# Editing an antibody Fv against a D-alanyl carrier protein

The starting design is an antibody Fv modelled against a largely helical face of a D-alanyl carrier protein from Bacillota.

Target: MLKMEEKILDLLEEICEDDIIREERDMDLFEEDILDSLGFAELLTRIEEETGVIISPSEVVRDDINTVNKILELVKSKKQG

Starting design: VH: QVQLQESGPGLVKPSETLSLTCTVSGFSVSTIYPHWVRQAPGKGLEWLGVIMKRGTTDYNTPFTSRLTISVDTSKNQFSLKLSSVTAADTAVYYCAREFYFGLDHWGQGTLVTVSS VL: EIVLTQSPDFQSVTPKEKVTITCRASQSVSDDVHWYQQKPDQSPKLLIKHASVLESGIPSRFSGSGSGTDFTLTINSLEAEDAATYYCQQDYSLTDTFGQGTKLEIK

Backbone model:
């Protein structure tokens, strides 16, 4: 597992205030009210700070980032490209 | 204001355990990733390991059987134990923090000599 | 293990010259390379993170570039205080590694 993934999991747990995100990686974070629009905006800011990856809110839709695994894959793909 | 300070014995006998503590101030140890790095006299930097916020550790491969890194949040400290030391473990030992990326603050370093 | 090989090991340089130090990784590390400066009898100091991002408080004469396996640190106009040993570090893998170091001396 890349060290970056562990840092993103730490961010998600901090922002969501729930460690279930580490176990339920395919759970819809928005439908379960674990992450809301404010938390998502904070997540994008913190991802840039922690990884250098810039994800513009205008370039993603909710279905692209509504689970932990989708967020991890998006950050990973942006870091490679 | 942000400071890390290594402490511990400067002389350790062969086969014994090297034990160091890093005391942090200006931030909580729970908000960072604590690292240990060493540097043998006249040599380069050698990464030893990190403890993640959930308490899992990643150690440099040669040290996996001898190294323990731990955190004491109540004292705002983290620690290094290296067992079964030899003269090859003589080095300056640094504690360092990772807040965002890279090791952005380092202690001043403490020399540990392994000698009879 | 990901090995980082720096070049050169040592360089004697004149003030105001442009200095380039290279770091080559044994496999791709994306942009997960950081650069440190260590002056004699001092702790290392972070200069560049993520290959190219200048750390706060570091003079703008320092810059970094690279991605994948080949990385460079550039000092655009060397000053006497820049005499130090420079290290690259990767944290792409679970096990961090440092390059062997590049020592810069004035003259």
């Amino acid at each position: 597992m890349l060290k970056m993934e562990e840092k993103i999991l730490d961010l998600l747990e901090e922002i969501c205030e729930d460690d279930i995100i580490r176990e339920e990686r395919d759970m819809d974070l928005f439908e379960e009210d674990i992450l809301d629009s404010l938390g998502f905006a904070e997540l994008l800011t913190r991802i840039e700070e922690e990884t250098g990856v810039i994800i513009s809110p205008s370039e993603v839709v909710r279905d692209d980032i509504n689970t932990v695994n989708k967020i991890l894959e998006l950050v990973k793909s942006k870091k490679q490209g | 204001q942000v400071q890390l300070q290594e402490s511990g014995p400067g002389l350790v006998k062969p086969s014994e355990t090297l034990s160091l503590t890093c005391t942090v101030s200006g931030f909580s140890v729970s908000t960072i990733y604590p690292h240990w790095v060493r540097q043998a006299p006249g040599k380069g930097l050698e990464w030893l390991g990190v403890i993640m916020k959930r308490g899992t550790t990643d150690y440099n491969t040669p040290f996996t059987s001898r190294l323990t890194i731990s955190v004491d949040t109540s004292k705002n400290q983290f620690s290094l134990k290296l067992s079964s030391v030899t003269a090859a473990d003589t080095a300056v030992y640094y504690c360092a923090r990772e807040f965002y990326f890279g090791l952005d603050h380092w202690g001043q370093g403490t020399l540990v000599t392994v000698s009879s | 293990e990901i090995v980082l090989t720096q070049s050169p090991d040592f360089q004697s340089v004149t003030p105001k010259e442009k200095v380039t130090i290279t770091c080559r990784a044994s496999q791709s590390v994306s942009d997960d390379v950081h650069w440190y400066q260590q002056k004699p009898d001092q702790s290392p100091k972070l200069l560049i993170k993520h290959a190219s991002v200048l750390e706060s408080g570091i003079p703008s004469r320092f810059s970094g570039s690279g991605s994948g396996t080949d990385f460079t640190l550039t000092i655009n106009s060397l000053e006497a205080e820049d005499a130090a040993t420079y290290y690259c570090q990767q944290d792409y893998s679970l096990t961090d590694t440092f390059g062997q170091g590049t020592k810069l001396e004035i003259k």

Binder residues carry H: for the heavy chain or L: for the light, numbered sequentially along each, and target residues have no prefix. The structures and binding changes are all computed predictions, with none observed experimentally.

On the heavy side, H:Y33 and H:E98 meet K7, H:R54 pairs with E13 and D19, and H:Y100 and H:F101 cover E49 to T51. The light chain holds the target's N-terminus through L:Y92, L:L94 and L:D96, while L:D31 and L:D32 both form salt bridges with K79. This design is the current lead at the outset.

## Y to A at position H:100

With Y to A at position H:100, predicted binding is essentially unchanged, so the start remains the current lead. Alanine keeps the backbone hydrogen bond to K7 but gives up packing against E49 and E50, suggesting that the ring adds little on this acidic patch.

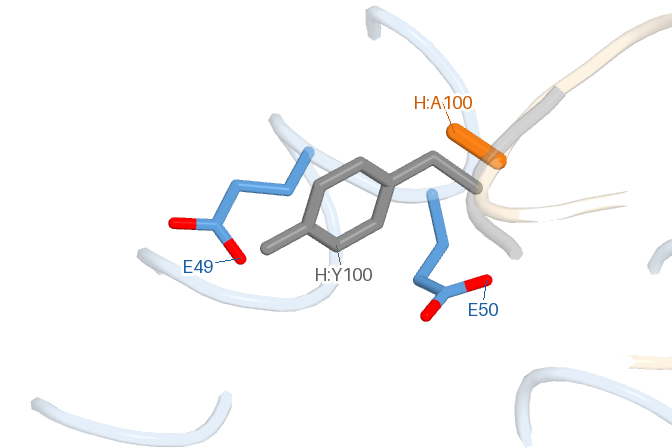
Y to A at position H:100 beside E49 and E50, with the old side chain gray, the new one orange and target residues blue. Throughout, dashed lines are the polar contacts of just the one model drawn; the discussion ignores those that don't recur across predictions.

## Y to R at position H:100

Y to R at position H:100 improves predicted binding and is carried forward. Arginine retains the backbone bond to K7, rests against E50 and adds hydrogen bonds to the backbone of E48 and E49. A long, positive donor plausibly suits this acidic helix end.

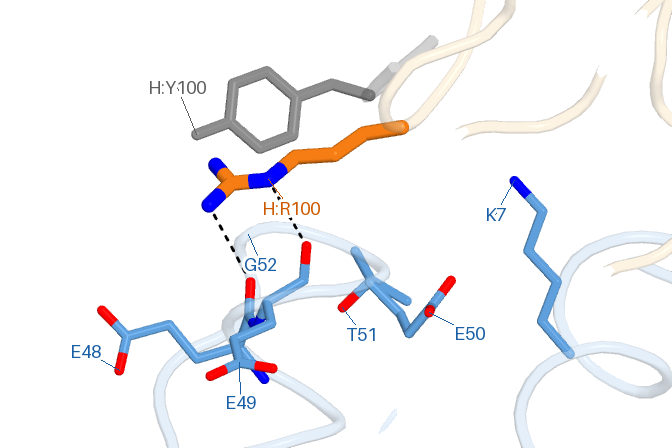
Y to R at position H:100 with K7 and E48 to G52, the old binder laid onto the new pose.

## D to N at position L:31

After D to N at position L:31, predicted binding is improved, and this candidate becomes the current lead. A salt bridge to K79 turns into a hydrogen bond. Since L:D32 already pairs with that lysine, a neutral amide may ease crowding of negative charge, though heavy-chain contacts shift too.

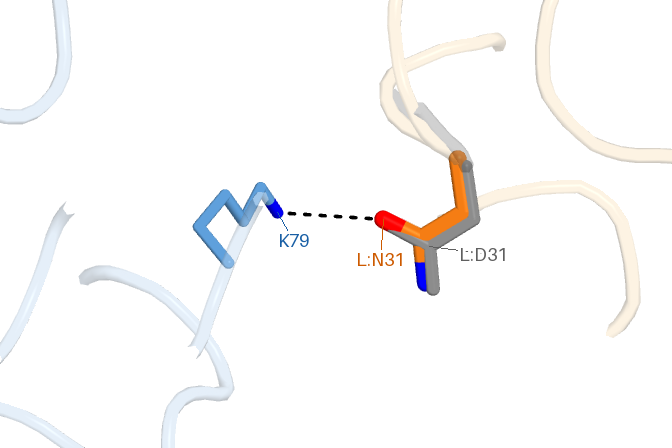
D to N at position L:31 beside K79.

## Y to D at position H:33 and Y to V at position L:92

Combining Y to D at position H:33 with Y to V at position L:92 sharply reduces predicted binding, and neither is kept. Aspartate scarcely reaches K7 and loses the hydrogen bond to D10. Valine preserves the backbone bond with K3 but leaves L2 and Q80. The cost cannot be divided between the two edits.

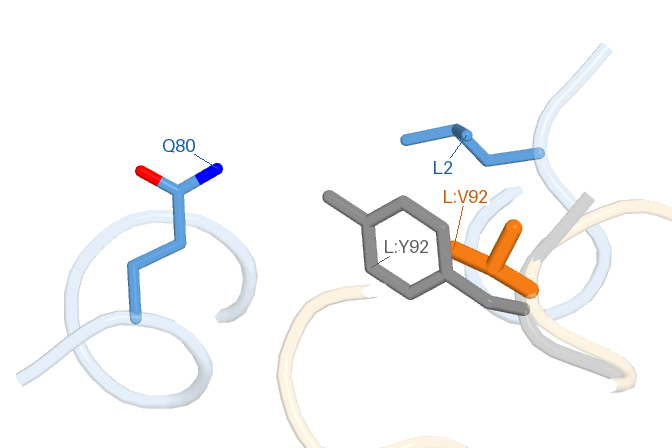
Y to V at position L:92 with L2 and Q80.

## D to G at position L:96

Predicted binding is reduced by D to G at position L:96, so aspartate stays. Its salt bridge to K3 disappears, and glycine makes no lasting contact. H:E98 picks up K3, apparently without making up the loss.

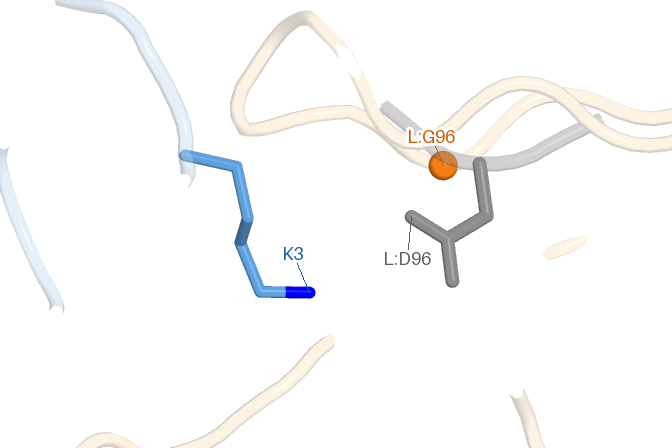
D to G at position L:96 beside K3.

## L to Y at position L:94

L to Y at position L:94 greatly reduces predicted binding and is dropped. Leucine fits against M1, K3 and E6, with a backbone hydrogen bond to K3, whereas tyrosine contacts only L2. The ring may be too bulky to sit in the same place.

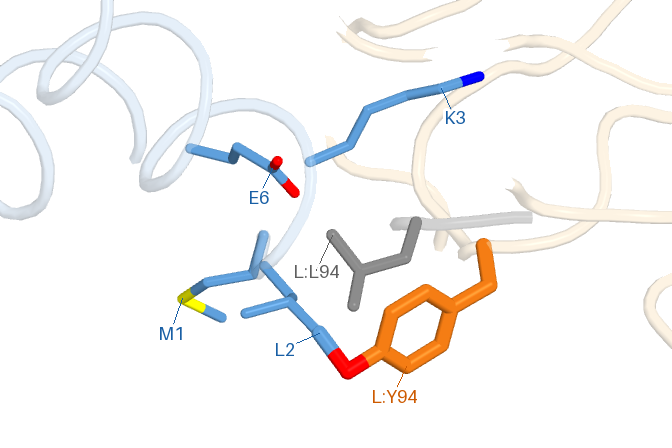
L to Y at position L:94 among M1, L2, K3 and E6.

## R to P at position H:100

R to P at position H:100 leaves predicted binding reduced, and arginine is retained. In the current lead's model, arginine simply lies against E49; proline touches E50 instead. Losing positive charge near these glutamates, or constraining CDR-H3, could account for the result.

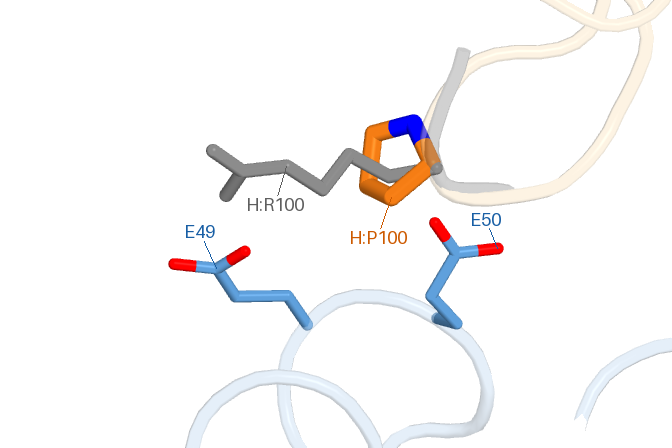
R to P at position H:100 with E49 and E50.

## E to W at position H:98 and R to H at position H:100

The candidate with E to W at position H:98 and R to H at position H:100 has strongly reduced predicted binding and is set aside. Tryptophan forfeits the salt bridge to K7. Histidine keeps contact with E49 and adds a hydrogen bond to E50, but is mostly neutral, so the loop probably loses two complementary charges.

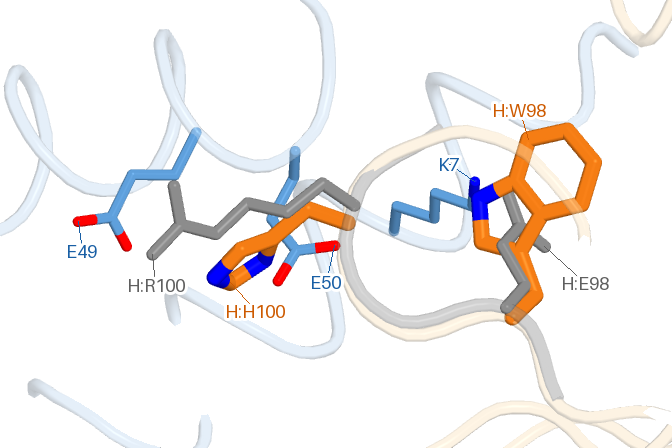
E to W at position H:98 and R to H at position H:100 with K7, E49 and E50.

## Y to F at position L:92

Y to F at position L:92 leaves predicted binding about the same, and the current lead keeps tyrosine. Phenylalanine preserves the packing against L2 and the backbone bond with K3. Only the hydrogen bond to Q80 goes, so the hydroxyl looks dispensable.

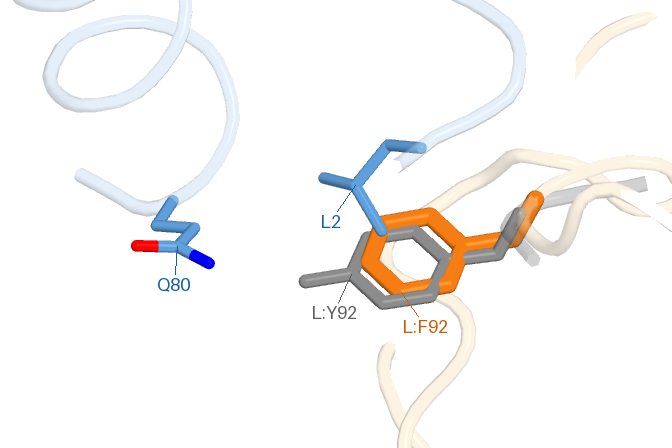
Y to F at position L:92 with L2 and Q80.

## E to W at position H:98

On its own, E to W at position H:98 reduces predicted binding and is not adopted. The salt bridge to K7 gives way to a glancing contact. The penalty is smaller than for the earlier pair, suggesting that histidine at H:100 adds a cost in that combination.

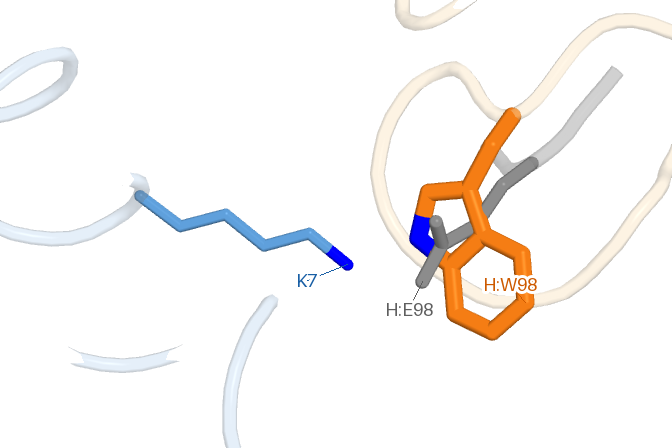
E to W at position H:98 beside K7.

## R to K at position H:54

Predicted binding is improved with R to K at position H:54, which joins the current lead. Arginine in this CDR-H2 position lies against R22, positive beside positive. Lysine instead settles against D10, E13 and E14, probably a more comfortable setting for its charge.

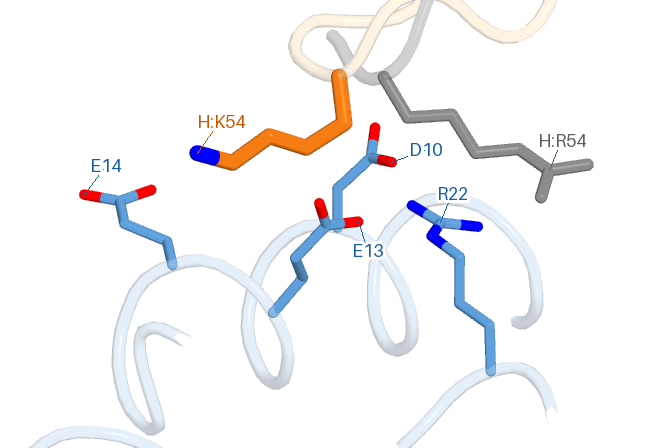
R to K at position H:54 with D10, E13, E14 and R22.

## F to A at position H:101

F to A at position H:101 improves predicted binding and is kept. Phenylalanine covers E50 and T51, while alanine only grazes E49, so the local contacts do not explain the gain. Removing the ring may let neighbours resettle: H:Y33 moves its hydrogen bond from E50 to D10, and H:M52 meets K7.

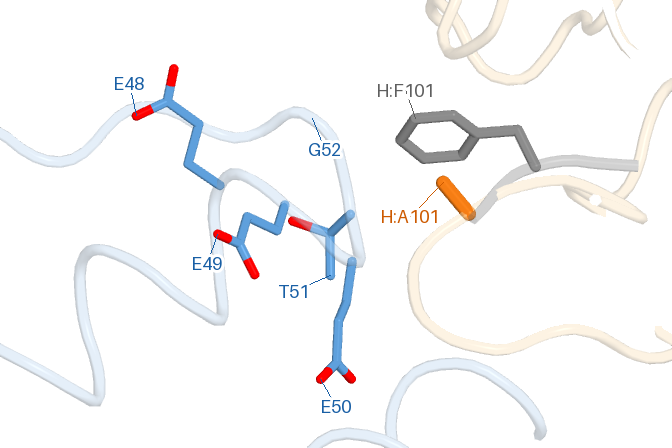
F to A at position H:101 alongside E48 to G52.

## D to E at position L:32

With D to E at position L:32, predicted binding is reduced, and the current lead stands. Glutamate keeps the salt bridge to K79 and even adds packing, so these contacts offer no clear reason. The longer side chain may be harder to seat.

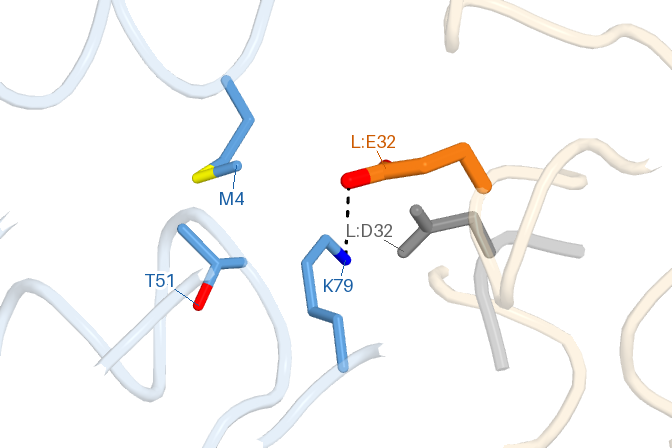
D to E at position L:32 with M4, T51 and K79.

## K to H at position H:53 and E to S at position H:98

Together, K to H at position H:53 and E to S at position H:98 reduce predicted binding, and both are discarded. Histidine rests on D10 as lysine does, while serine loses the salt bridge to K7. That loss is a likely contributor, although neither edit is tested alone.

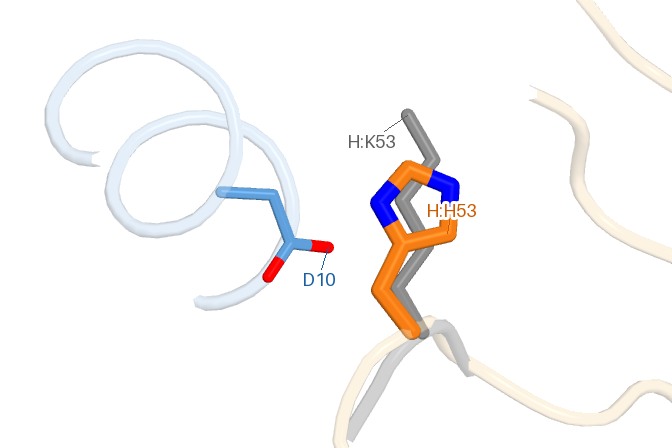
K to H at position H:53 beside D10.

## D to L at position L:32

Predicted binding is greatly reduced by D to L at position L:32, so aspartate remains. Leucine touches K79 but cannot form the salt bridge. Set beside the milder result for glutamate, this suggests that charge matters most here and length second.

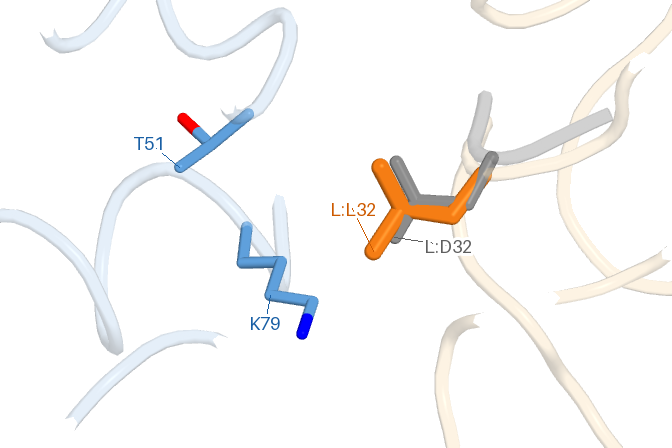
D to L at position L:32 with T51 and K79.

## K to S at position H:53

K to S at position H:53 reduces predicted binding and is left behind. Serine replaces packing against D10 with a hydrogen bond, but removes a positive charge near an acidic surface. That may be the cost, along with the lost salt bridge between L:D96 and K3.

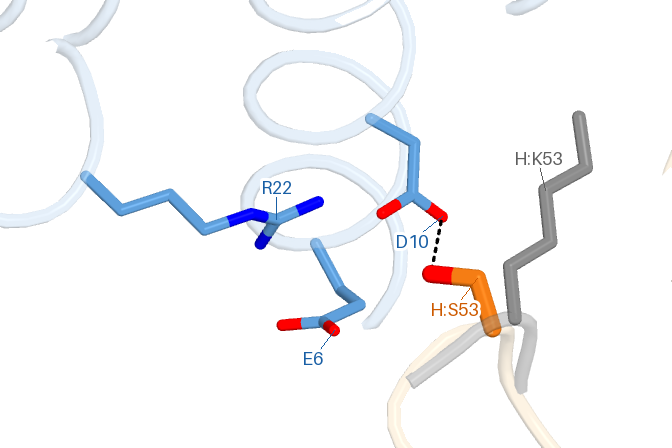
K to S at position H:53 with E6, D10 and R22.

## D to F at position H:58 and L to D at position L:94

Pairing D to F at position H:58 with L to D at position L:94 improves predicted binding, and both enter the current lead. Where H:D58 hardly reaches K3, phenylalanine lies against L2 and K3. L:D94 exchanges leucine's packing against K3 for contact with L2 and hydrogen bonds to the backbone of M1, L2 and K3. Aspartate is well suited to capping exposed amides at the start of a helix, but either edit could supply the gain.

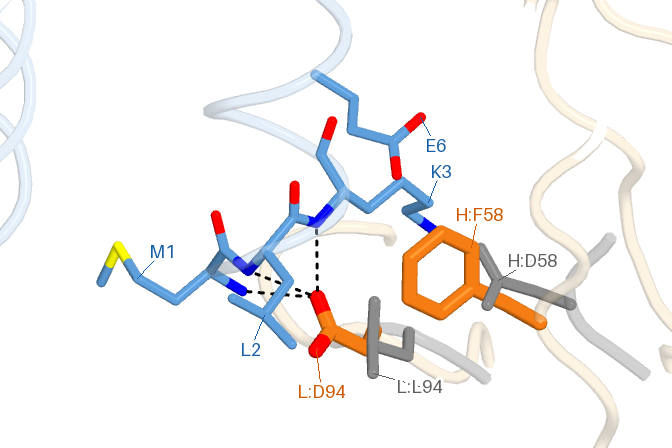
D to F at position H:58 and L to D at position L:94 with M1, L2, K3 and E6.

## V to W at position H:50

For V to W at position H:50, predicted binding is sharply reduced, and valine stays. Tryptophan presses against K3, which valine only brushes, but H:M52, H:K53 and H:T56 lose contacts with K7, D10 and E6 respectively. The large ring seems to dislodge CDR-H2 from the helix.

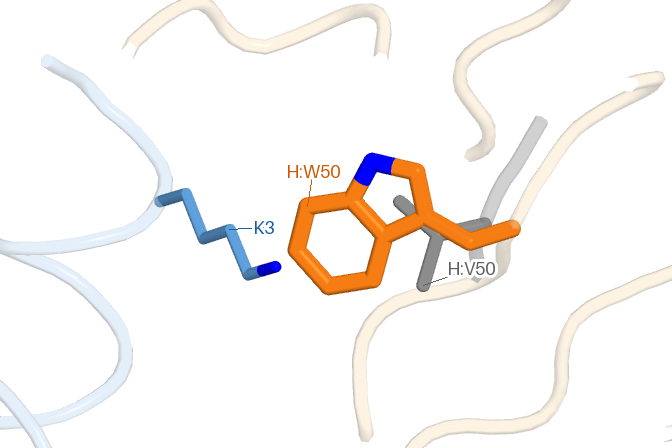
V to W at position H:50 beside K3.

## The final design and what this target wants

The best design carries Y to R at position H:100, D to N at position L:31, R to K at position H:54, F to A at position H:101, D to F at position H:58 and L to D at position L:94. Its predicted binding is greatly improved over the start, and its interface is modelled with confidence.

Final design: VH: QVQLQESGPGLVKPSETLSLTCTVSGFSVSTIYPHWVRQAPGKGLEWLGVIMKKGTTFYNTPFTSRLTISVDTSKNQFSLKLSSVTAADTAVYYCAREFRAGLDHWGQGTLVTVSS VL: EIVLTQSPDFQSVTPKEKVTITCRASQSVSNDVHWYQQKPDQSPKLLIKHASVLESGIPSRFSGSGSGTDFTLTINSLEAEDAATYYCQQDYSDTDTFGQGTKLEIK

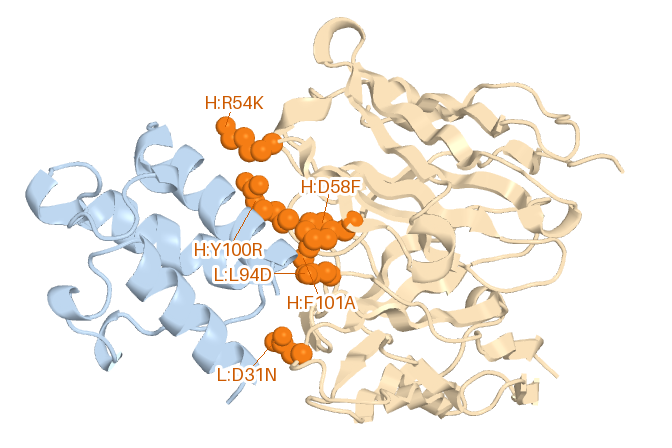
The whole final complex, with the target pale blue, the binder pale orange and side chains that differ from the start as orange spheres.

The predictions favor an acidic partner for each of three target lysines: L:D96 for K3, H:E98 for K7 and L:D32 for K79. Next to the last pair they prefer neutral L:N31, which in the final model bonds to the backbone of G52. The acidic patches call for positive side chains, with H:K53 at D10, H:K54 at E13 (though still near R22), and H:R100 forming salt bridges with E49 and E50.

At the target's N-terminus, the favored combination is aromatic H:F58 with short, backbone-bonding L:D94. H:Y33 and a ring at L:92 look worth retaining, although their rings are only removed together. The predictions argue against stripping the lysines of their partners, lengthening L:D32, or placing bulky rings at H:50, H:101 or L:94.